# Nanobody substitutions against a DeoR family regulator

A tryptophan at the end of a short helix marked the binding site on the target, a DeoR family transcriptional regulator from Pseudomonadota. All structures and binding outcomes here were predicted by a model, and none was measured experimentally.

Target: MTAIHLPEERQTAILALLREQGRVLSAELAATWGISEDSVRRDLRELARQGLCRRVYGGALSLLTPPEALPTRIGQDEAAKQTLGLAAARLVQRGQLLLLDAGSTNLAIAQALPTDLDLTVATNAPVIAAALLQRPGIRVLMIGGLAAPESGACLGARALRDLRGVRADLAFLGTCALAVETGVTGFDLEEAEFKVAVAEQSGQVAVAVTAEKLDSVAFYHVLRLDQLNHLVLEPGLSEERLQPYRDAGLQLHSLASDR

Starting nanobody: QVQLVESGGGLVQAGGSLRLSCGASGTTLSSTANGWYRQASGKQRELVASILRRGFTMYADSVKGRFTISRDNAKNTVYLQMNSLKPEDTAVYYCKAVKVRFGGADEYWGQGTQVTVSS

Predicted structure:
């Protein structure tokens, strides 16, 4: 008897697939494994009931766990984040007001911004503000309040009040999961609420994500996919993976590949 | 017209090795999920190994640790490396390609290649 015919072992394989690749498609699994699509859908329902995935049309997405605290994340994946930061910096234009919320990828964006474009950056992240103050030519607008140690972000009513006085040309939302089916989702309720407000105060919205956050979902809704304008990605992702995002109307950006 | 052609089958003694190849024309295997199935005389066709579009592999328990599926996108070919062969592995082996499309999947099969493992 093969593992594919035992529901428990099949569900273990599906979980491994979700962890490794973010998403499963019922039609692909059924056709490739030679089992009914209805059997795959039953497995996905059971895994979702256990809180181990999120069902979407045609399949399921990986549920991401909340990230580690910001000080820990700053030292991780530095080359990937630097690459994302350089790619994101290409989106900015002379004279813009930018919004960057907390996140280690957004810190890399701040560190990569041109200093000769008369930029103003509003941020609720003391670490990002500190990095920007070392860069002559960029004005910094602090969105303040009590900073949460885990996220490195000023959140809550004071931060939201400060934010309402800001009208950004372009915002970068940090620390998000992204999928075609679920849009932009966040890991913490208060952070997600702040990101919603950032998007409301911004003309265009961008997300820079590492590959593991693509095709994944977190707990709290931030934006539908059609409310996102730009997606900044690491190079080397397959076109099969990217095409649904292009089809949704997002402009995709990366450094190394115009392919 | 998608066509899959298996090769590399034959007669081998128990404990031996064979490498099956599945070449494709009319499609690019890098955009497909792939499987190797086998059918012994008088038995149902069964999944032996699979490799999904993004590279996730899975094996039947009876072959785990002995067989390895791989895909060479540059050669547009899927392989099944079969080591430590047993008489129970005797079967016709079929290559399968799955092309995912909106609302479903299209399945394509090769003609099969015979593997015979003698005692």
């Amino acid at each position: 008897m093969t593992a594919i015919h035992l529901p428990e072992e099949r569900q273990t394989a599906i979980l491994a697939l979700l962890r490794e690749q973010g998403r499963v498609l019922s039609a692909e699994l059924a056709a490739t494994w030679g089992i009914s699509e209805d059997s795959v859908r039953r497995d996905l329902r059971e895994l979702a009931r256990q809180g181990l995935c999120r069902r979407v049309y045609g399949g399921a997405l990986s549920l991401l766990t909340p990230p580690e605290a910001l000080p820990t994340r700053i030292g991780q994946d530095e080359a990937a984040k630097q690459t994302l930061g350089l790619a994101a910096a290409r989106l900015v234009q002379r004279g813009q007001l930018l919004l960057l919320d907390a996140g280690s990828t957004n810190l890399a964006i701040a560190q990569a911004l041109p200093t000769d474009l008369d930029l103003t950056v509003a941020t609720n992240a003391p670490v990002i503000a500190a990095a920007l103050l070392q860069r002559p030519g960029i004005r910094v607008l602090m969105i303040g309040g009590l900073a949460a140690p885990e996220s490195g972000a000023c959140l809550g009513a004071r931060a939201l009040r400060d934010l309402r006085g800001v009208r950004a040309d372009l915002a970068f939302l940090g620390t998000c999961a992204l999928a075609v089916e679920t849009g932009v989702t966040g890991f913490d309720l208060e952070e997600a609420e702040f990101k919603v407000a950032v998007a409301e105060q911004s003309g265009q919205v961008a997300v820079a994500v590492t590959a593991e956050k693509l095709d994944s979902v977190a707990f709290y809704h931030v934006l539908r996919l059609d409310q996102l304008n730009h997606l900044v990605l690491e190079p080397g992702l397959s076109e099969e993976r990217l095409q649904p995002y292009r089809d949704a109307g997002l402009q995709l950006h990366s450094l190394a590949s115009d392919r | 017209q998608v066509q899959l052609v298996e090769s590399g089958g034959g007669l081998v003694q128990a404990g031996g090795s064979l490498r099956l190849s599945c070449g494709a024309s009319g499609t690019t295997l890098s955009s497909t999920a792939n499987g190797w199935y086998r059918q012994a005389s008088g038995k149902q066709r069964e999944l032996v190994a699979s490799i999904l579009r993004r590279g996730f592999t899975m094996y039947a328990d009876s072959v785990k640790g002995r067989f390895t599926i791989s895909r060479d996108n540059a050669k547009n070919t899927v392989y099944l490396q079969m080591n430590s062969l047993k008489p129970e592995d005797t079967a016709v082996y079929y290559c399968k390609a799955v092309k995912v499309r909106f609302g479903g999947a299209d399945e394509y099969w090769g003609q099969g290649t015979q593997v015979t493992v003698s005692s």

Numbering runs sequentially along each chain, without an antibody scheme.

## Asn34 to Phe, Met58 to Leu

In the binder, Asn34 of CDR1 grazed target Thr32, while Met58 of CDR2 rested against target Ile4 and Trp33. The mutant was predicted to boost binding and became the working design. Both new residues kept the same partners, so the contacts did not explain the gain, and neither substitution could be credited alone.

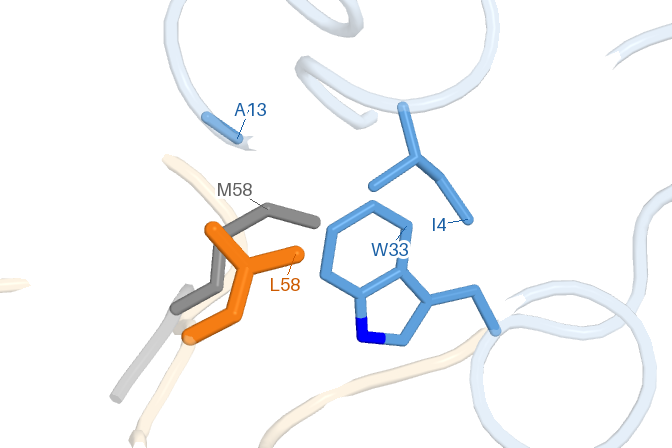
Met58 to Leu, with the old side chain gray, the new one orange, and target Ile4, Ala13 and Trp33 blue. In every panel, a dashed line is a polar contact in that particular model; the text counts only contacts that most of the models share.

## Ser50 to Asp

Ser50 in CDR2 hydrogen-bonded to target Trp33. Predicted binding was far weaker with Asp, and the mutant was dropped. No reliable pose emerged, but burying a charge beside the indole ring was plausibly costly.

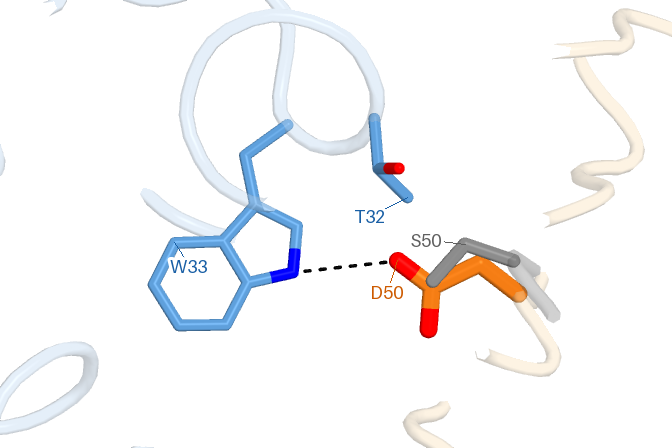
Ser50 to Asp beside target Thr32 and Trp33.

## Leu52 to Ile, Ala105 to Ser

Leu52 in CDR2 contacted target Leu17, Glu28 and Thr32, and Ala105 in CDR3 met target Ala27. The pair was predicted to diminish binding and was set aside. Ser105 kept its partner, but Ile52 traded Glu28 for Trp33, and the backbone hydrogen bond of binder Arg53 moved from target Glu28 to Gln21. Branching nearer the backbone may have displaced the loop.

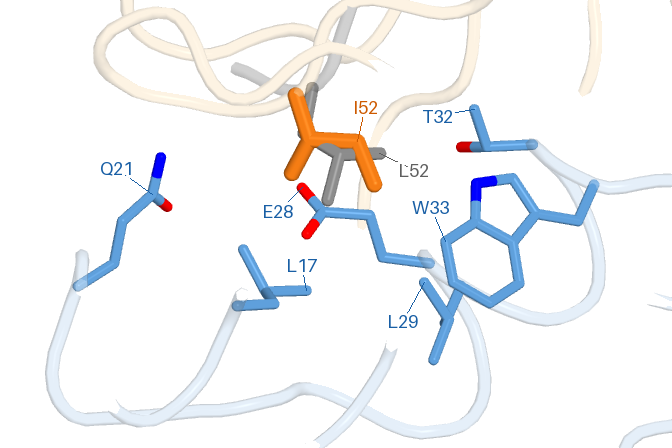
Leu52 to Ile among target Leu17, Glu28, Thr32 and Trp33.

## Arg54 to Lys

Arg54 in CDR2 hydrogen-bonded to target Gln21 and formed a salt bridge with target Asp215, close to the target's Arg23 and Arg241. Predicted binding was essentially unchanged, and Arg stayed. Lys kept the backbone hydrogen bond to Gln21 but lost the salt bridge, suggesting that the bridge brought little net benefit among these mixed charges.

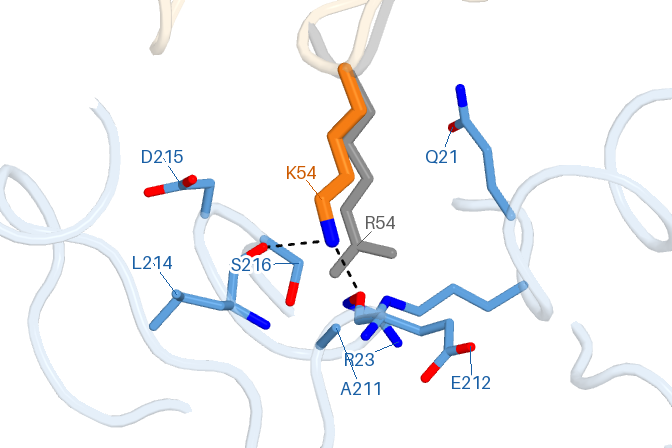
Arg54 to Lys near target Gln21, Arg23 and Asp215.

## Arg54 to Leu, Val98 to Ala

Binder Arg54 engaged target Gln21, Arg23 and Asp215, while Val98 in CDR3 lay against target Ala31 and Thr32. The mutant left predicted binding about level and was not adopted. Leu54 touched only Gln21, and Ala98 only Ala31. Relief from charge repulsion may have offset the lost contacts.

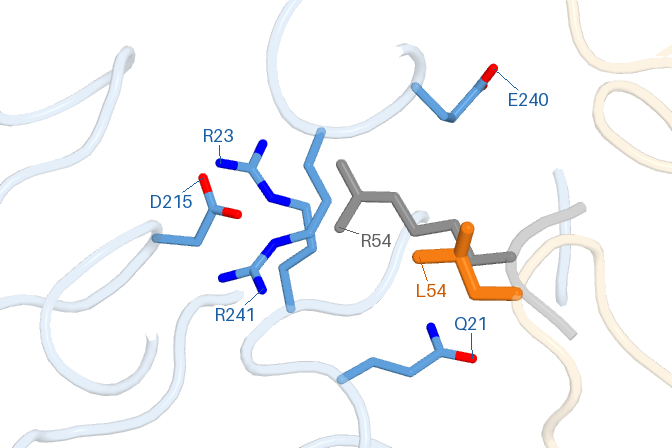
Arg54 to Leu near target Gln21, Arg23, Asp215 and Arg241.

## Phe34 to Val, Phe56 to Tyr

Binder Phe34 scarcely reached target Thr32, whereas Phe56 in CDR2 covered target Ala16, Leu17 and Glu20. These substitutions were predicted to diminish binding sharply, so both phenylalanines stayed. The mutant could not be placed with confidence. Either a poorly accommodated hydroxyl at 56 or lost bulk at 34 could have been responsible.

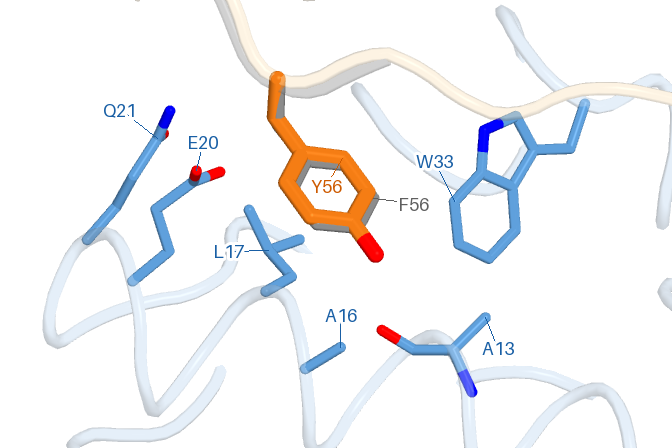
Phe56 to Tyr, laid onto the earlier pose, by target Ala16, Leu17 and Glu20.

## Val100 to Leu

Val100 in CDR3 touched only target Glu28. With Leu, predicted binding was stronger, and this mutant became the working design. Leu100 kept Glu28 and added target Ala27 and Val217, so its extra length probably buried more nonpolar surface.

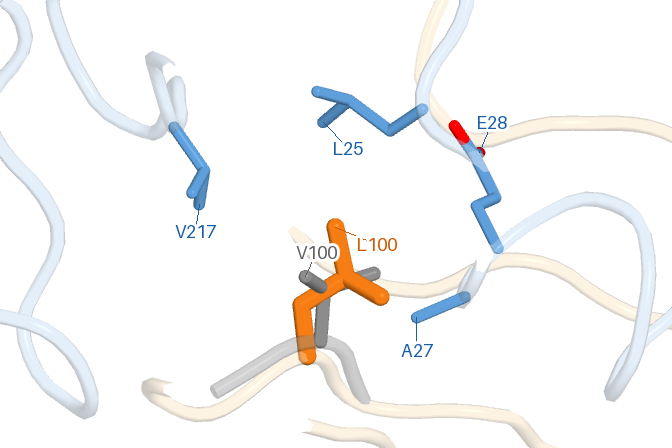
Val100 to Leu with target Ala27, Glu28 and Val217.

## Phe34 to Gln, Phe102 to Thr

Binder Phe34 skimmed target Thr32, and Phe102 in CDR3 leaned on target His221. Predicted binding came out weaker, and neither substitution was kept. Gln34 remained marginal, while Thr102 made no lasting contact. Losing the ring against His221 may have mattered, though its effect was not isolated.

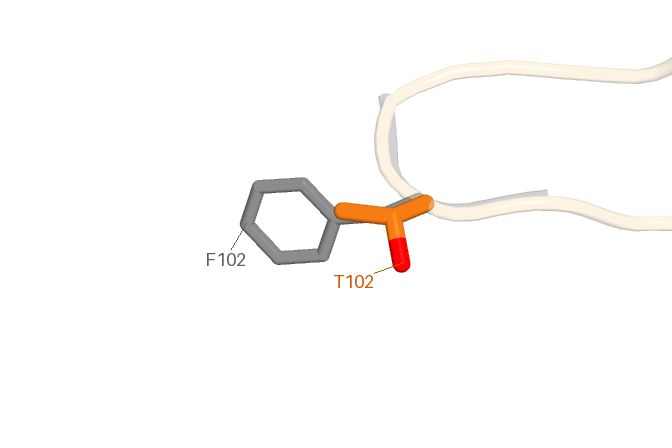
Phe102 to Thr, with no target residue near enough to draw.

## Leu52 to Ile

Binder Leu52 now nestled among target Leu17, Glu28, Leu29 and Thr32. Alone, Ile was predicted to diminish binding greatly, and Leu stayed. The pose shifted, Ile52 retained only Leu17 and Thr32, and binder Arg53 again lost its backbone bond to Glu28. Since the two residues are isomers, shape seemed to matter here beyond hydrophobicity.

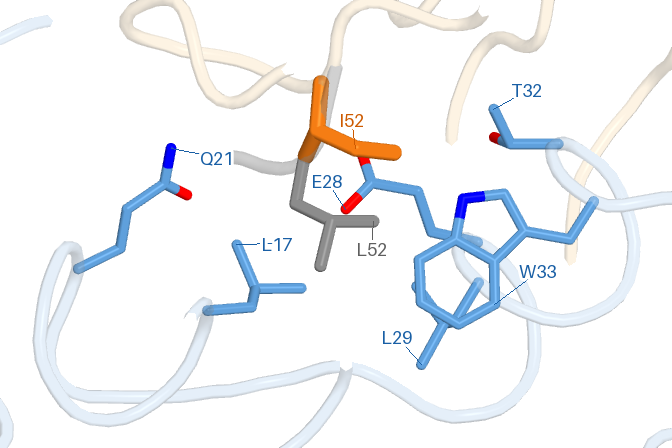
Leu52 to Ile amid target Leu17, Glu28, Leu29 and Thr32.

## Ala33 to Gly

Ala33 in CDR1 sat against target Glu28 and Thr32. The mutant had weaker predicted binding and was discarded. Gly made no steady contact, suggesting that the methyl group filled a useful space, although added backbone flexibility could also have contributed.

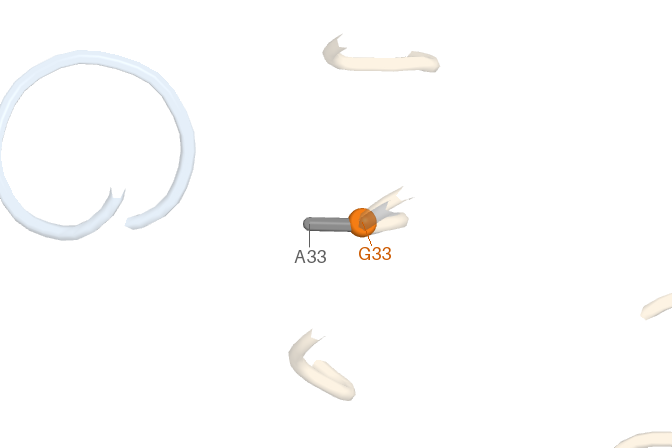
Ala33 to Gly, with no target residue within drawing range.

## Phe34 to Asn, Leu52 to Phe

Binder Phe34 brushed target Thr32, while Leu52 occupied the patch around target Leu17 and Leu29. Much weaker predicted binding ruled this mutant out. Asn34 stayed peripheral. Phe52 added target Trp33 to its partners, but binder Arg53 lost its packing and backbone bond with target Glu28. The ring may have crowded the loop, with the reversion at 34 possibly sharing the cost.

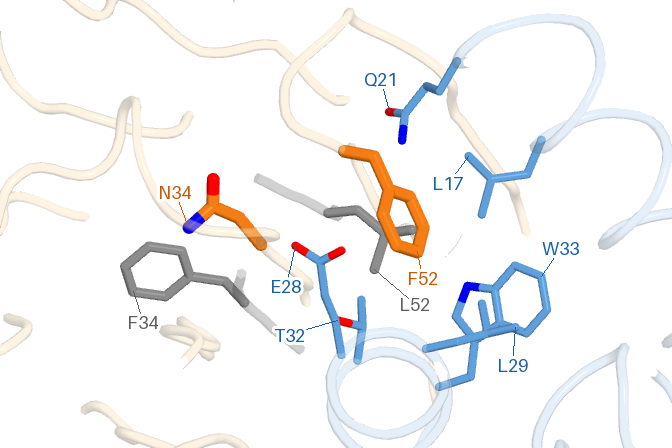
Leu52 to Phe and Phe34 to Asn, with target Leu17, Glu28, Thr32 and Trp33.

## Val98 to Leu, Gly104 to Pro

Within CDR3, Val98 met target Ala31 and Thr32, and Gly104 lightly touched target Ala27. The combination was predicted to diminish binding severely and was abandoned. With no dependable pose, crowding by Leu could not be distinguished from backbone strain imposed by Pro.

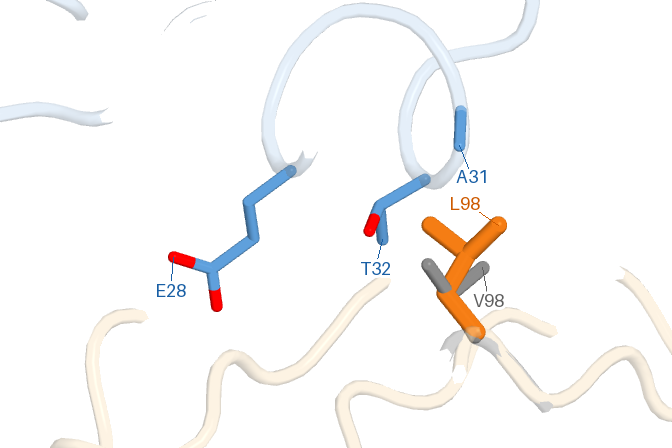
Val98 to Leu, laid onto the earlier pose, beside target Glu28, Ala31 and Thr32.

## Leu52 to Met, Leu100 to Asp

Both binder leucines touched target Glu28, with Leu52 toward target Leu17 and Leu100 toward target Ala27 and Val217. Predicted binding was far weaker, and both were retained. Met52 kept the same partners, yet binder Arg53 lost its backbone bond to Glu28. Asp100 touched only target Leu25. Repulsion from Glu28, a disturbed CDR2, or both were plausible causes.

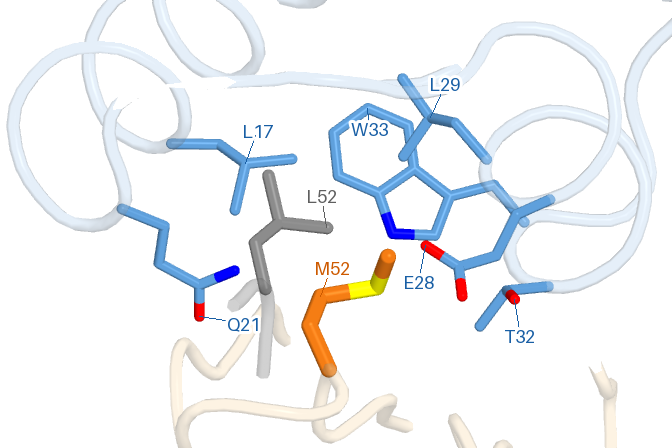
Leu52 to Met among target Leu17, Glu28, Leu29 and Thr32.

## Phe34 to Leu

Binder Phe34 made only glancing contact with target Thr32. Leu was predicted to diminish binding and was not carried forward. Its contact was equally faint, which left the loss unexplained. The aromatic ring might have supported the nanobody's own loops.

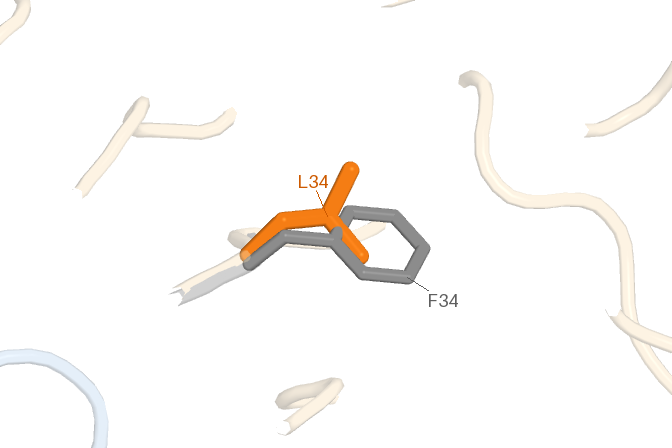
Phe34 to Leu, with no target residue close enough to show.

## Arg54 to Ile

Binder Arg54 now paired with target Glu212, lay near target Arg23 and bonded through its backbone to target Gln21. Predicted binding became much weaker, so Arg remained. The pose moved, and Ile54 pressed on target Leu17 and Gln21 without that hydrogen bond. Leu had also lacked the bond and the charge but was tolerated alongside Ala98, making branching near the backbone the likelier problem.

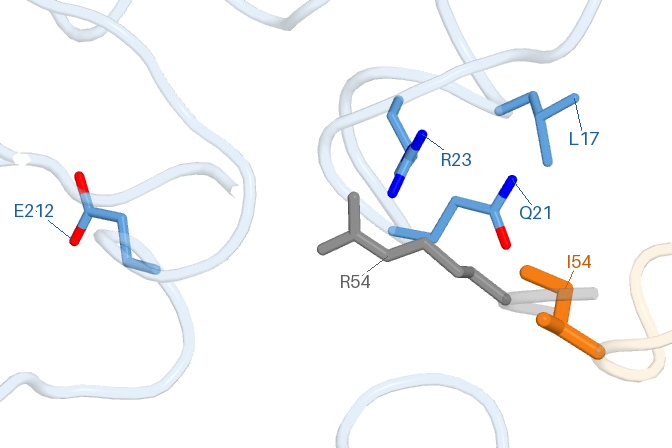
Arg54 to Ile near target Leu17, Gln21, Arg23 and Glu212.

## Leu58 to Ser

Binder Leu58 spanned target Ile4 and Trp33. The substitution was predicted to diminish binding steeply and was rejected. Ser58 lost Ile4 and hardly reached Trp33, probably being too short and polar for a surface that both Met and Leu had covered.

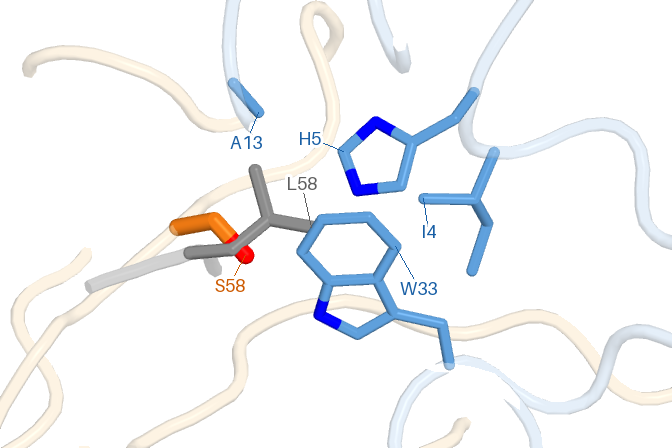
Leu58 to Ser beside target Ile4, Ala13 and Trp33.

## The final design and the target's preferences

The best design carried Asn34 to Phe, Met58 to Leu and Val100 to Leu. Its predicted binding was far stronger than that of the starting nanobody, with moderate confidence in the modelled interface.

Final nanobody: QVQLVESGGGLVQAGGSLRLSCGASGTTLSSTAFGWYRQASGKQRELVASILRRGFTLYADSVKGRFTISRDNAKNTVYLQMNSLKPEDTAVYYCKAVKLRFGGADEYWGQGTQVTVSS

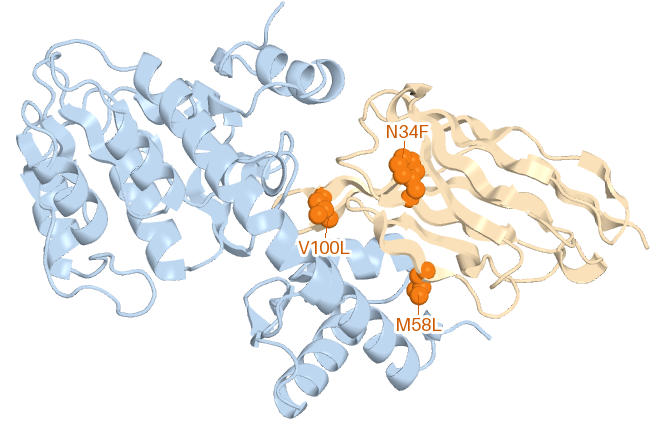
The final complex, with the target pale blue, the binder pale orange and side chains differing from the start as orange spheres.

The predictions favored a binder that surrounded target Trp33 with a small, neutral hydrogen-bonding Ser50 and a sizeable nonpolar residue such as Leu58. Against the helix bearing target Glu28 and Thr32, they favored the methyl of Ala33 and the shape of Leu52: every mutant replacing that leucine lost the backbone bond from binder Arg53 to Glu28. Leu100 supplied nonpolar reach toward target Ala27 and Val217, and Phe was preferred at binder position 34 despite little direct contact. The binder's Phe56 and Phe102 looked worth keeping, though neither was tested alone, while position 54 tolerated Lys or, in a double mutant, Leu.

The predictions argued against Asp at binder position 50, Ile at 52 or 54, Gly at 33 and Ser at 58. Asp at 100, Leu at 98 and Pro at 104 were also suspect, on the evidence of double mutants only.